The target is archaeal ribonuclease P protein component 4: MQRDSNRKIALERIELLFELAKKSENKLSDRYVYLARKISMRYNLKFPKSLKQRFCHHCYIYFKPERVTVRISTKNKAVEYTCSECDKVTRYGYQRKKNNT

The starting binder is an antibody Fv with a heavy and a light chain: VH: QITLKESGPTLVKPTQTLTLTCTFSGFFFGGGPGGISWIRQPPGKALEWLASIESDDDKYNNPSLKSRLTVTKDTSKNQVVLTMTNMDPVDTATYYCARYFVFDGKPEAFRIWGQGTLVTVSS VL: DIQMTQSPSSLSTSVGDRVTITCRASQDISNRLAWYQQKPGKAPKLLIYAASSLKSGVASRFSGSGSGTDFTFTISSLQPEDVATYFCQQYYTYSPTFGQGTKLEIK

Predicted complex (target, then binder):
Amino acid sequence: MQRDSNRKIALERIELLFELAKKSENKLSDRYVYLARKISMRYNLKFPKSLKQRFCHHCYIYFKPERVTVRISTKNKAVEYTCSECDKVTRYGYQRKKNNT
Amino acid sequence: QITLKESGPTLVKPTQTLTLTCTFSGFFFGGGPGGISWIRQPPGKALEWLASIESDDDKYNNPSLKSRLTVTKDTSKNQVVLTMTNMDPVDTATYYCARYFVFDGKPEAFRIWGQGTLVTVSS
Amino acid sequence: DIQMTQSPSSLSTSVGDRVTITCRASQDISNRLAWYQQKPGKAPKLLIYAASSLKSGVASRFSGSGSGTDFTFTISSLQPEDVATYFCQQYYTYSPTFGQGTKLEIK
Repeated sequence: MQRDSNRKIALERIELLFELAKKSENKLSDRYVYLARKISMRYNLKFPKSLKQRFCHHCYIYFKPERVTVRISTKNKAVEYTCSECDKVTRYGYQRKKNNT
Repeated sequence: QITLKESGPTLVKPTQTLTLTCTFSGFFFGGGPGGISWIRQPPGKALEWLASIESDDDKYNNPSLKSRLTVTKDTSKNQVVLTMTNMDPVDTATYYCARYFVFDGKPEAFRIWGQGTLVTVSS
Repeated sequence: DIQMTQSPSSLSTSVGDRVTITCRASQDISNRLAWYQQKPGKAPKLLIYAASSLKSGVASRFSGSGSGTDFTFTISSLQPEDVATYFCQQYYTYSPTFGQGTKLEIK
């Protein structure tokens, strides 16, 4: 089994853990994020953007709606995720299509 | 919702050992960097930090009391336990547990507190 | 051991007044300073961390300033519900220490 096959399987497991986190109570959701992070470190994987946005990158809680405030900051040209548990802000820049003529 | 609650005896005699339990809910203690501390407040006096235990099992004791203090955790029961030996009437206080994060290897302020439990030390 | 000296020890003032409380550390603690509100019979409540950062959900009339050794806590316009004891805490080390507190009352 090649190294790239193991990384693909690991990513699939991470995605499953995030589906479970979505359905679970906060404590268990946070445990699933912890497990996903351990897998990502073991296999040196980056989280897809959609999964990065599902948890706090400072205190690592899973973002249920009551645990995060999401706002668009036109001043910073970013989407800002404020964690209600630790007050830290994570910013994601706008995606732009490059004009490649 | 994250909660912490202290439990244990409200009256102990001098020389006895105090055991207090902090029961927490609403978060996974091992999920991120941080800890739970024990802090006491004698009636009408300032708060005094006693001991801390972190998710990686690192422990810190107030140096002026460290021989009297033991802090442990049982993550399966969502509990942190403080043991304090050789109690004296001057140890009469409200005892709190409180949660803090650790960012970049540095402890943060106490964001969540239990309601506290009054422990009276009297013969 | 980092000593925190707080003043005044008590303060009586009127609704709508500006309230100022100071805290001095025995050594440079950078901005590692928090302010708490404690009502009688209740646990402390974090208001301000990192000397000047307002904890989410805390009213904007509360503010903090300072760095190093000298810190100030301000209530811009005192409200009746602000009657409490306020105290500072350093968290520069893993051995946090607290100020003695300021009891705030309304005339």

The site has a helical patch (target K27, L28, D30, R31, Y34 and R37), two loop stretches (H58 to I61 and S84 to C86) and the strand residues D87 and K88. Numbering is sequential along each chain, and binder residues are marked heavy or light. All structures and binding outcomes here are computed, not measured.

At the start, heavy F28, G31 and N78 meet the helical patch, and heavy P33, F101 and F103 rest against the loops. Heavy R111, light Y49 and light S56 gather around target D87. This design is the current lead until a variant displaces it.

## Heavy 30, 101 and 111

What do heavy G30I, F101H and R111H do to predicted binding? They hurt it badly. In the lead, heavy F101 lies against target C59, E85 and C86, and heavy R111 forms a salt bridge with target D87. Mostly neutral histidines may serve neither role, but the variant cannot be placed reliably enough to tell.

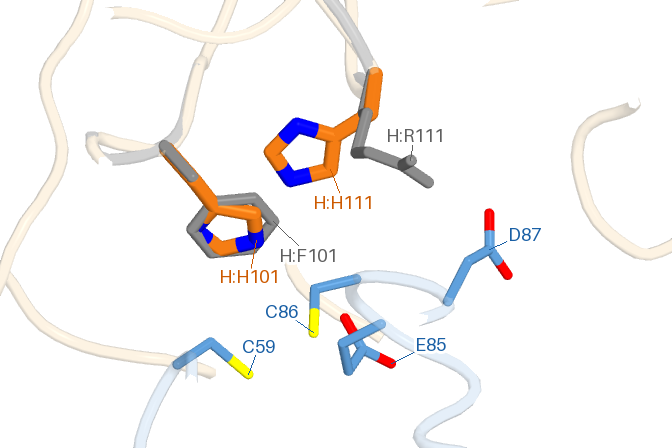
Heavy F101H and R111H overlaid on the earlier pose near target C59, E85, C86 and D87, with old side chains gray, new ones orange and target residues blue. Dashes in these pictures mark polar contacts in a single prediction; the description keeps to bonds found in a majority of the models.

## Heavy 28 and light 56

What is the expected consequence of heavy F28L with light S56R? A steep decline, with no dependable binding position. Leucine removes the ring that meets target D30, R31 and Y34, while arginine replaces a small hydrogen-bond partner of target D87. Either could be responsible.

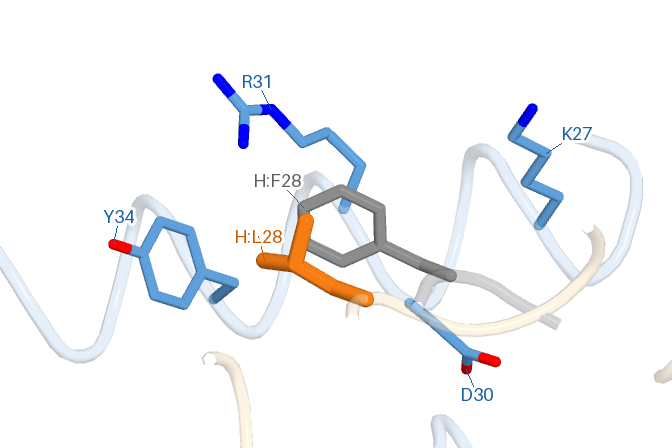
Heavy F28L beside target K27, D30, R31 and Y34.

## Heavy 101 and 103

Is the heavy F101K and F103Y variant predicted to bind more tightly or more loosely? Much more loosely, and its placement is uncertain. The original phenylalanines cover target H58, C59, E85, C86 and K88, a surface that may prefer nonpolar rings to an added charge or hydroxyl.

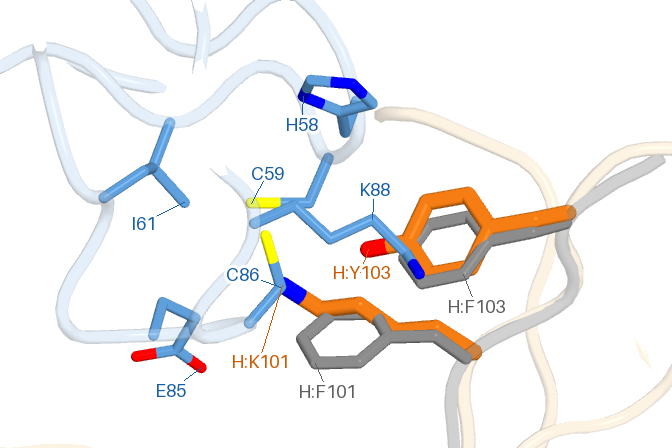
Heavy F101K and F103Y among target H58, C59, E85, C86 and K88.

## Heavy 30 and 32

How do heavy G30E and G32R affect modelled binding? They help, and both enter the current lead. Heavy E30 only grazes target Y34, as glycine did, but heavy R32 adds a hydrogen bond to the target C59 backbone. Heavy P33 also settles against C59, while heavy R111 loses its bond to the target C86 backbone. The hold on C59 plausibly explains the gain, though neither replacement is tested alone.

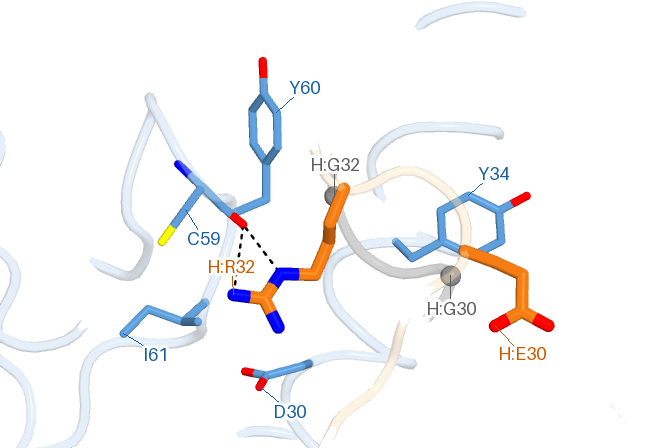
Heavy G30E and G32R near target D30, Y34, C59 and Y60.

## Heavy 28, 101 and 111

What follows from heavy F28D, F101Y and R111N? A large drop in predicted binding, leaving no trustworthy arrangement. Aspartate puts a negative charge where a ring met target D30, and asparagine cannot keep the salt bridge to target D87. Both are plausible costs.

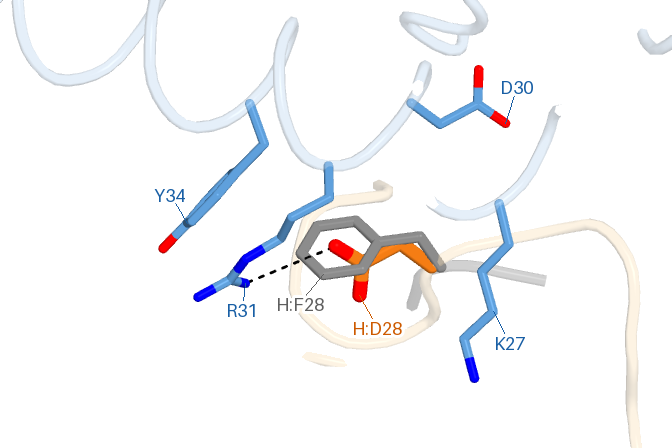
Heavy F28D beside target K27, D30, R31 and Y34.

## Heavy 31 and 101

Do heavy G31Y and F101T tighten or loosen predicted binding? They loosen it greatly, and the geometry is unresolved. Tyrosine may crowd the spot where the heavy G31 backbone hydrogen-bonds to target R37, and threonine offers the target loops less surface than phenylalanine.

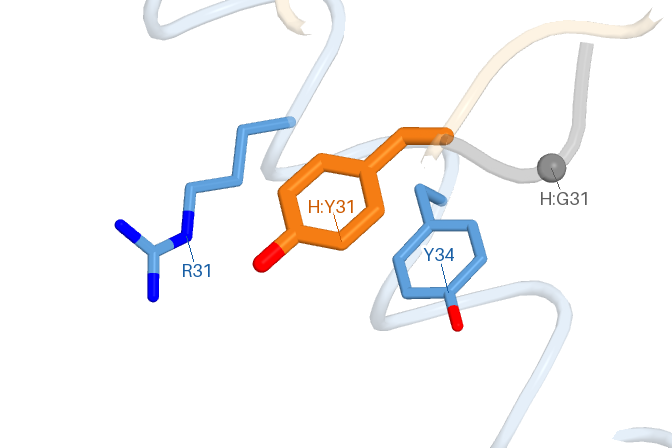
Heavy G31Y near target R31 and Y34.

## Heavy 28 and light 49

What is the computed effect of heavy F28W with light Y49L? It is positive, so both carry forward. The larger ring keeps target D30, R31 and Y34 and also reaches K27. Heavy E30 now leans on target Y34 and hydrogen-bonds to it, and heavy R111 regains its bond to the target C86 backbone. These gains apparently outweigh the lost contact between light Y49 and target D87.

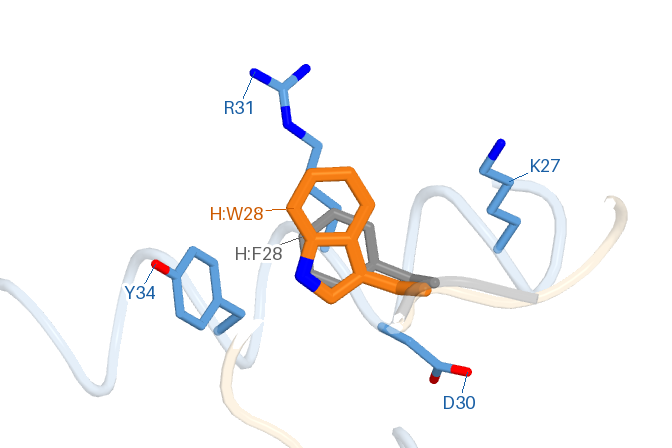
Heavy F28W beside target K27, D30, R31 and Y34.

## Heavy 26, 28 and 31

What comes of heavy G26L, W28Y and G31P? Predicted binding falls sharply, with no credible fit. Tyrosine keeps a ring for the helical patch, but two flexible glycines disappear. Proline in particular may distort the backbone that bonds to target R37.

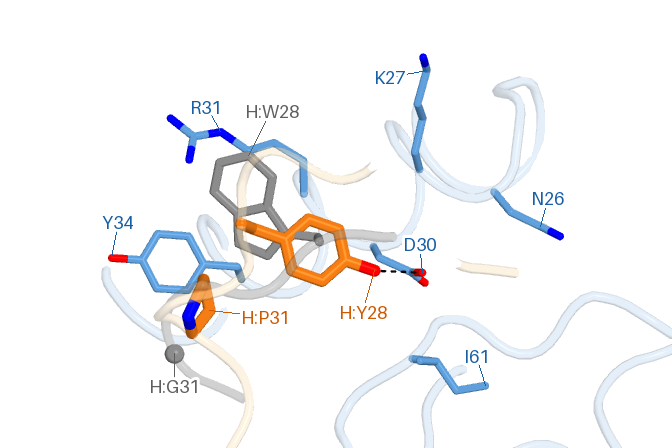
Heavy W28Y and G31P near target K27, D30, R31 and Y34.

## Heavy 28, 33 and 101

Should heavy W28S, P33N and F101T give a tighter or a looser binder? A far looser one is predicted, with no settled position. Small polar groups replace rings that meet both the helical patch and the target loops, probably stripping away too much packing.

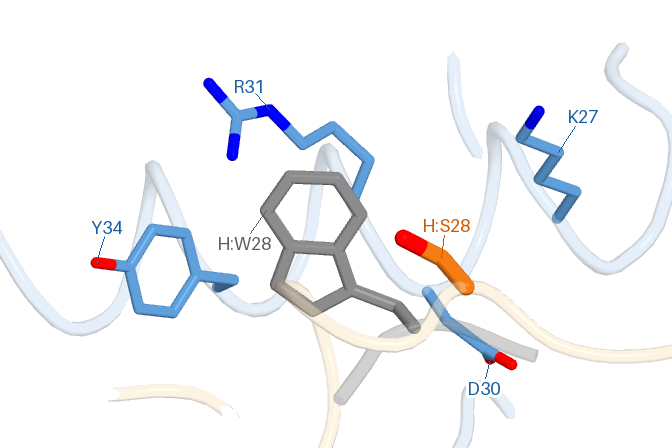
Heavy W28S beside target K27, D30, R31 and Y34.

## Heavy 28, 32 and 33

What effect do heavy W28V, R32E and P33Y have? A strongly negative one on predicted binding, and the new contacts cannot be trusted. In the current lead, heavy R32 also forms a salt bridge with target E85, so glutamate may be repelled. The other replacements alter packing residues too.

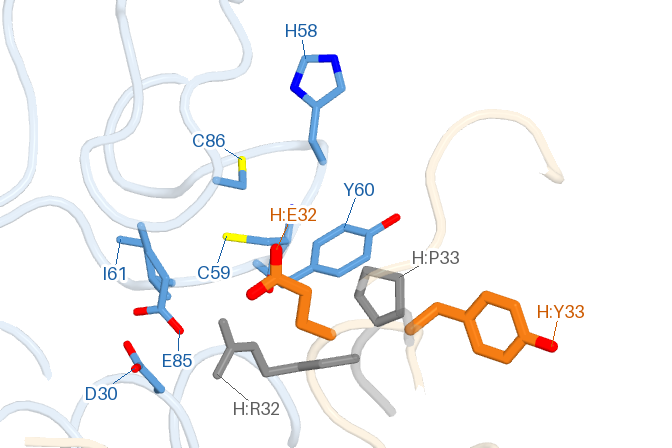
Heavy R32E and P33Y overlaid on the earlier pose near target D30, C59, Y60 and E85.

## Heavy 28 and 30

What is the consequence of heavy W28M and E30G? A large predicted decline, without a reliable complex. Flexible methionine replaces the broad ring on the helical patch, and glycine removes the side chain bonded to target Y34. The two losses cannot be separated.

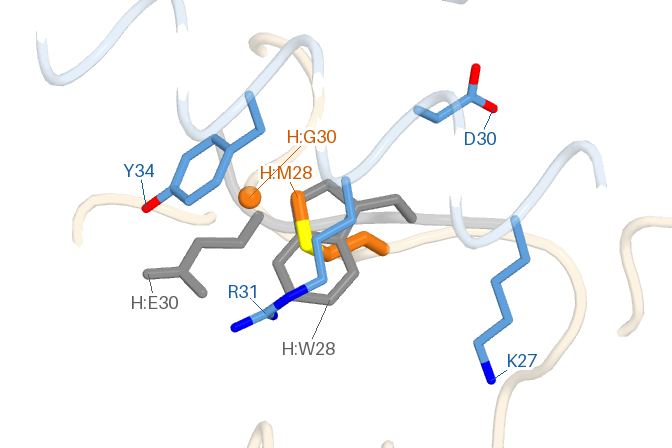
Heavy W28M and E30G beside target K27, D30, R31 and Y34.

## Heavy 28, 31 and 34

Is binding expected to be tighter or looser with heavy W28F, G31V and G34I? Tighter, and this becomes the current lead. Heavy V31 nestles against target R31 and Y34, replacing glycine's backbone bond to R37. Heavy F28 covers target K27, L28 and R31, giving up D30 and Y34, while heavy I34 makes no lasting contact.

Heavy E30 leaves target Y34 for a salt bridge with target R31. Further bridges join heavy R32 to target D30 and heavy R99 to target E85. The heavy loop seems to reseat with better charge pairing, though no single replacement can take the credit.

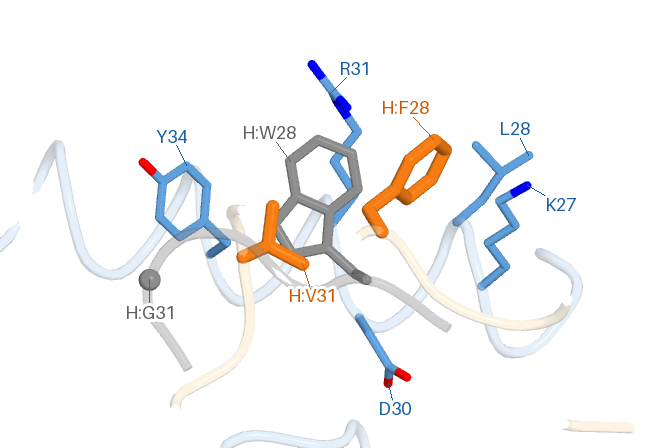
Heavy W28F and G31V beside target K27, L28, D30, R31 and Y34.

## Heavy 32 and 33

What do heavy R32H and P33W do to computed binding? They weaken it. Histidine keeps the bond to the target C59 backbone and touches D30, but the salt bridges to D30 and E85 vanish. Tryptophan loses proline's packing on target C59 and Y60. Heavy R99 and F101 also release target E85, which a new contact between light S56 and target S84 apparently cannot offset.

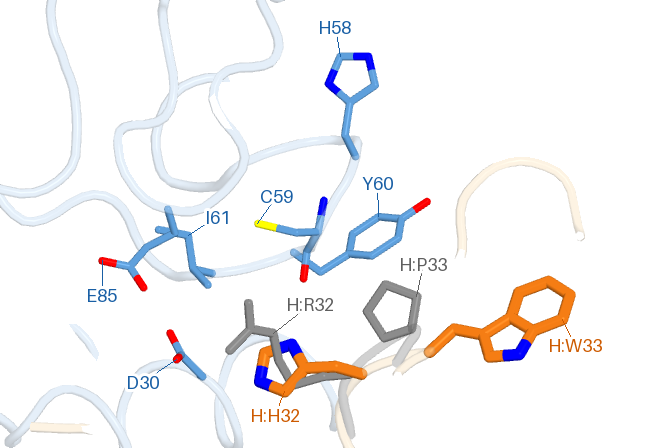
Heavy R32H and P33W near target D30, C59, Y60 and E85.

## Heavy 33 and 101

What results from heavy P33R and F101Y? A severe decline in predicted binding. Tyrosine gains a hydrogen bond to target E85 but loses C86, and the new arginine finds no steady partner. Heavy R32 lets go of target C59 and E85, suggesting that proline helps position its neighbor.

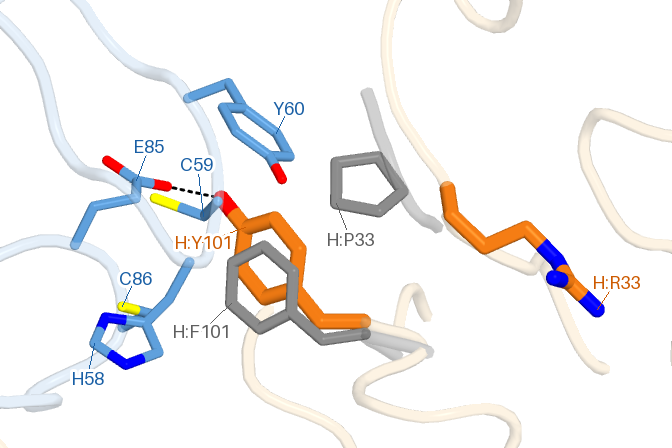
Heavy P33R and F101Y among target C59, Y60, E85 and C86.

## Heavy 27 and 99

Do heavy F27Y and R99G make the modelled binding tighter or looser? Much looser. Either ring at heavy 27 merely brushes target K27. Glycine, however, removes the salt bridge to target E85, and heavy R32 loses its bridge to target D30, so lost charge pairing is the likelier cause.

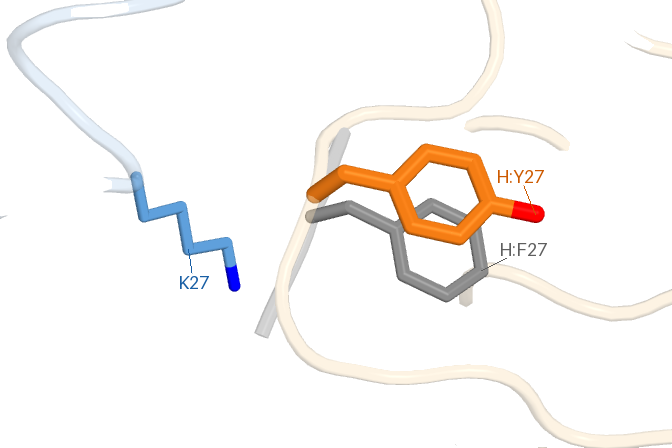
Heavy F27Y beside target K27.

## Heavy 27 and 33

How do heavy F27Q and P33N affect predicted binding? Very negatively. Yet glutamine gains a hydrogen bond to target D30, and asparagine bonds to the target H58 backbone, keeping Y60 but not C59. These contacts do not explain so large a loss.

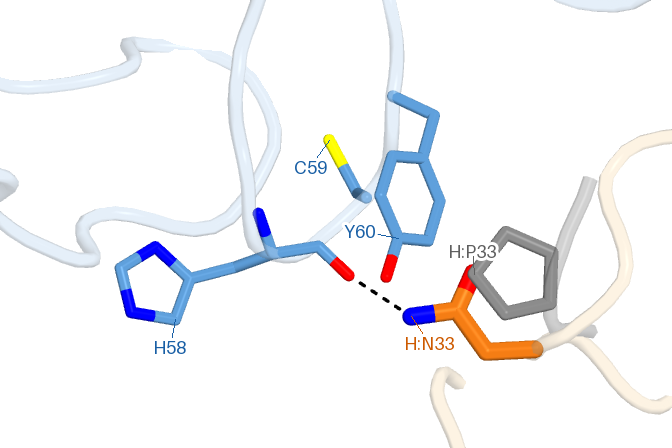
Heavy P33N near target H58, C59 and Y60.

## Heavy 32 and 111

What is the expected consequence of heavy R32D and R111L? A major decline, with no convincing placement. The original arginines pair with target D30, E85 and D87. Reversing one charge and erasing the other probably leaves those acids poorly matched.

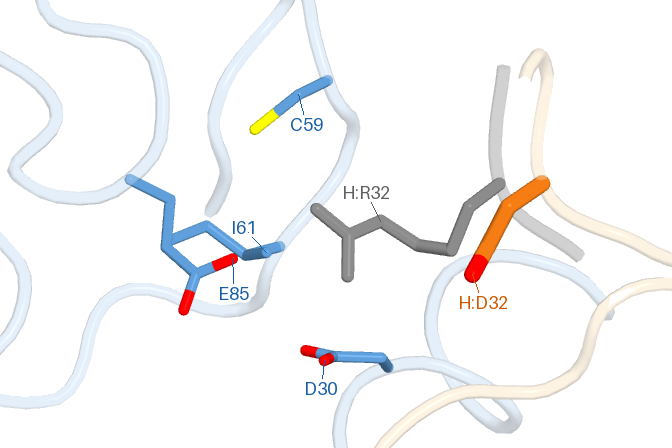
Heavy R32D overlaid on the earlier pose near target D30, C59, I61 and E85.

## Heavy 31, 101 and 111

Is the heavy V31P, F101N and R111S variant tighter or looser than the current lead? It is predicted to be far looser, and its contacts are uncertain. It gives up valine on the helical patch, phenylalanine on the target loops and the arginine paired with target D87, any of which could matter.

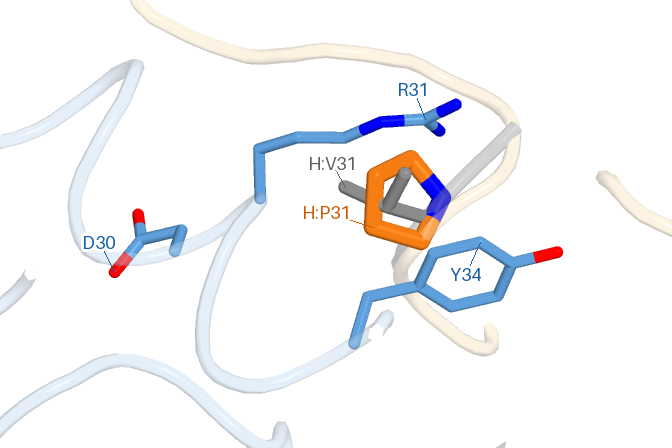
Heavy V31P beside target D30, R31 and Y34.

## What this target wants

The best design overall is the heavy W28F, G31V and G34I variant: VH: QITLKESGPTLVKPTQTLTLTCTFSGFFFEVRPIGISWIRQPPGKALEWLASIESDDDKYNNPSLKSRLTVTKDTSKNQVVLTMTNMDPVDTATYYCARYFVFDGKPEAFRIWGQGTLVTVSS VL: DIQMTQSPSSLSTSVGDRVTITCRASQDISNRLAWYQQKPGKAPKLLILAASSLKSGVASRFSGSGSGTDFTFTISSLQPEDVATYFCQQYYTYSPTFGQGTKLEIK

It differs from the start by heavy G30E, G31V, G32R and G34I and light Y49L, and is predicted to bind far better, with a confidently modelled interface.

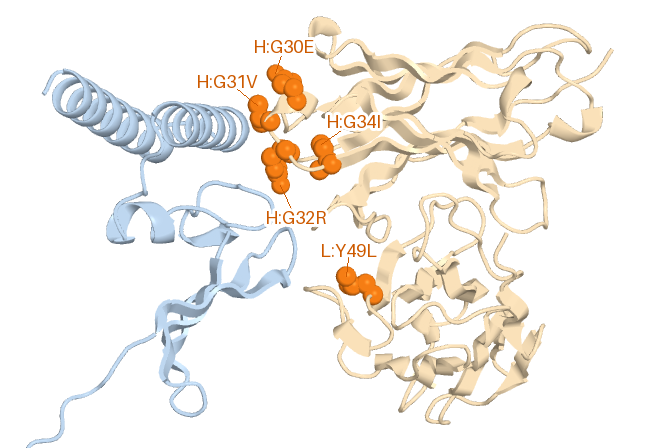
The whole final complex, with the target pale blue, the binder pale orange and side chains that differ from the start as orange spheres.

Because replacements always come in groups, preferences at single positions are inferences. On the helical patch, the predictions favor phenylalanine or tryptophan at heavy 28, glutamate at heavy 30 and compact valine at heavy 31. Over target C59, Y60 and C86, they favor nonpolar rings: proline at heavy 33 and phenylalanine at heavy 101 and 103. They also favor arginines at heavy 32, 99 and 111 to meet target D30, E85 and D87, with light S56 hydrogen-bonding to D87.

The predictions argue against removing or reversing those positive charges, putting proline at heavy 31, or replacing heavy P33 or F101. Even variants that gain hydrogen bonds fare poorly when they give up those packing residues.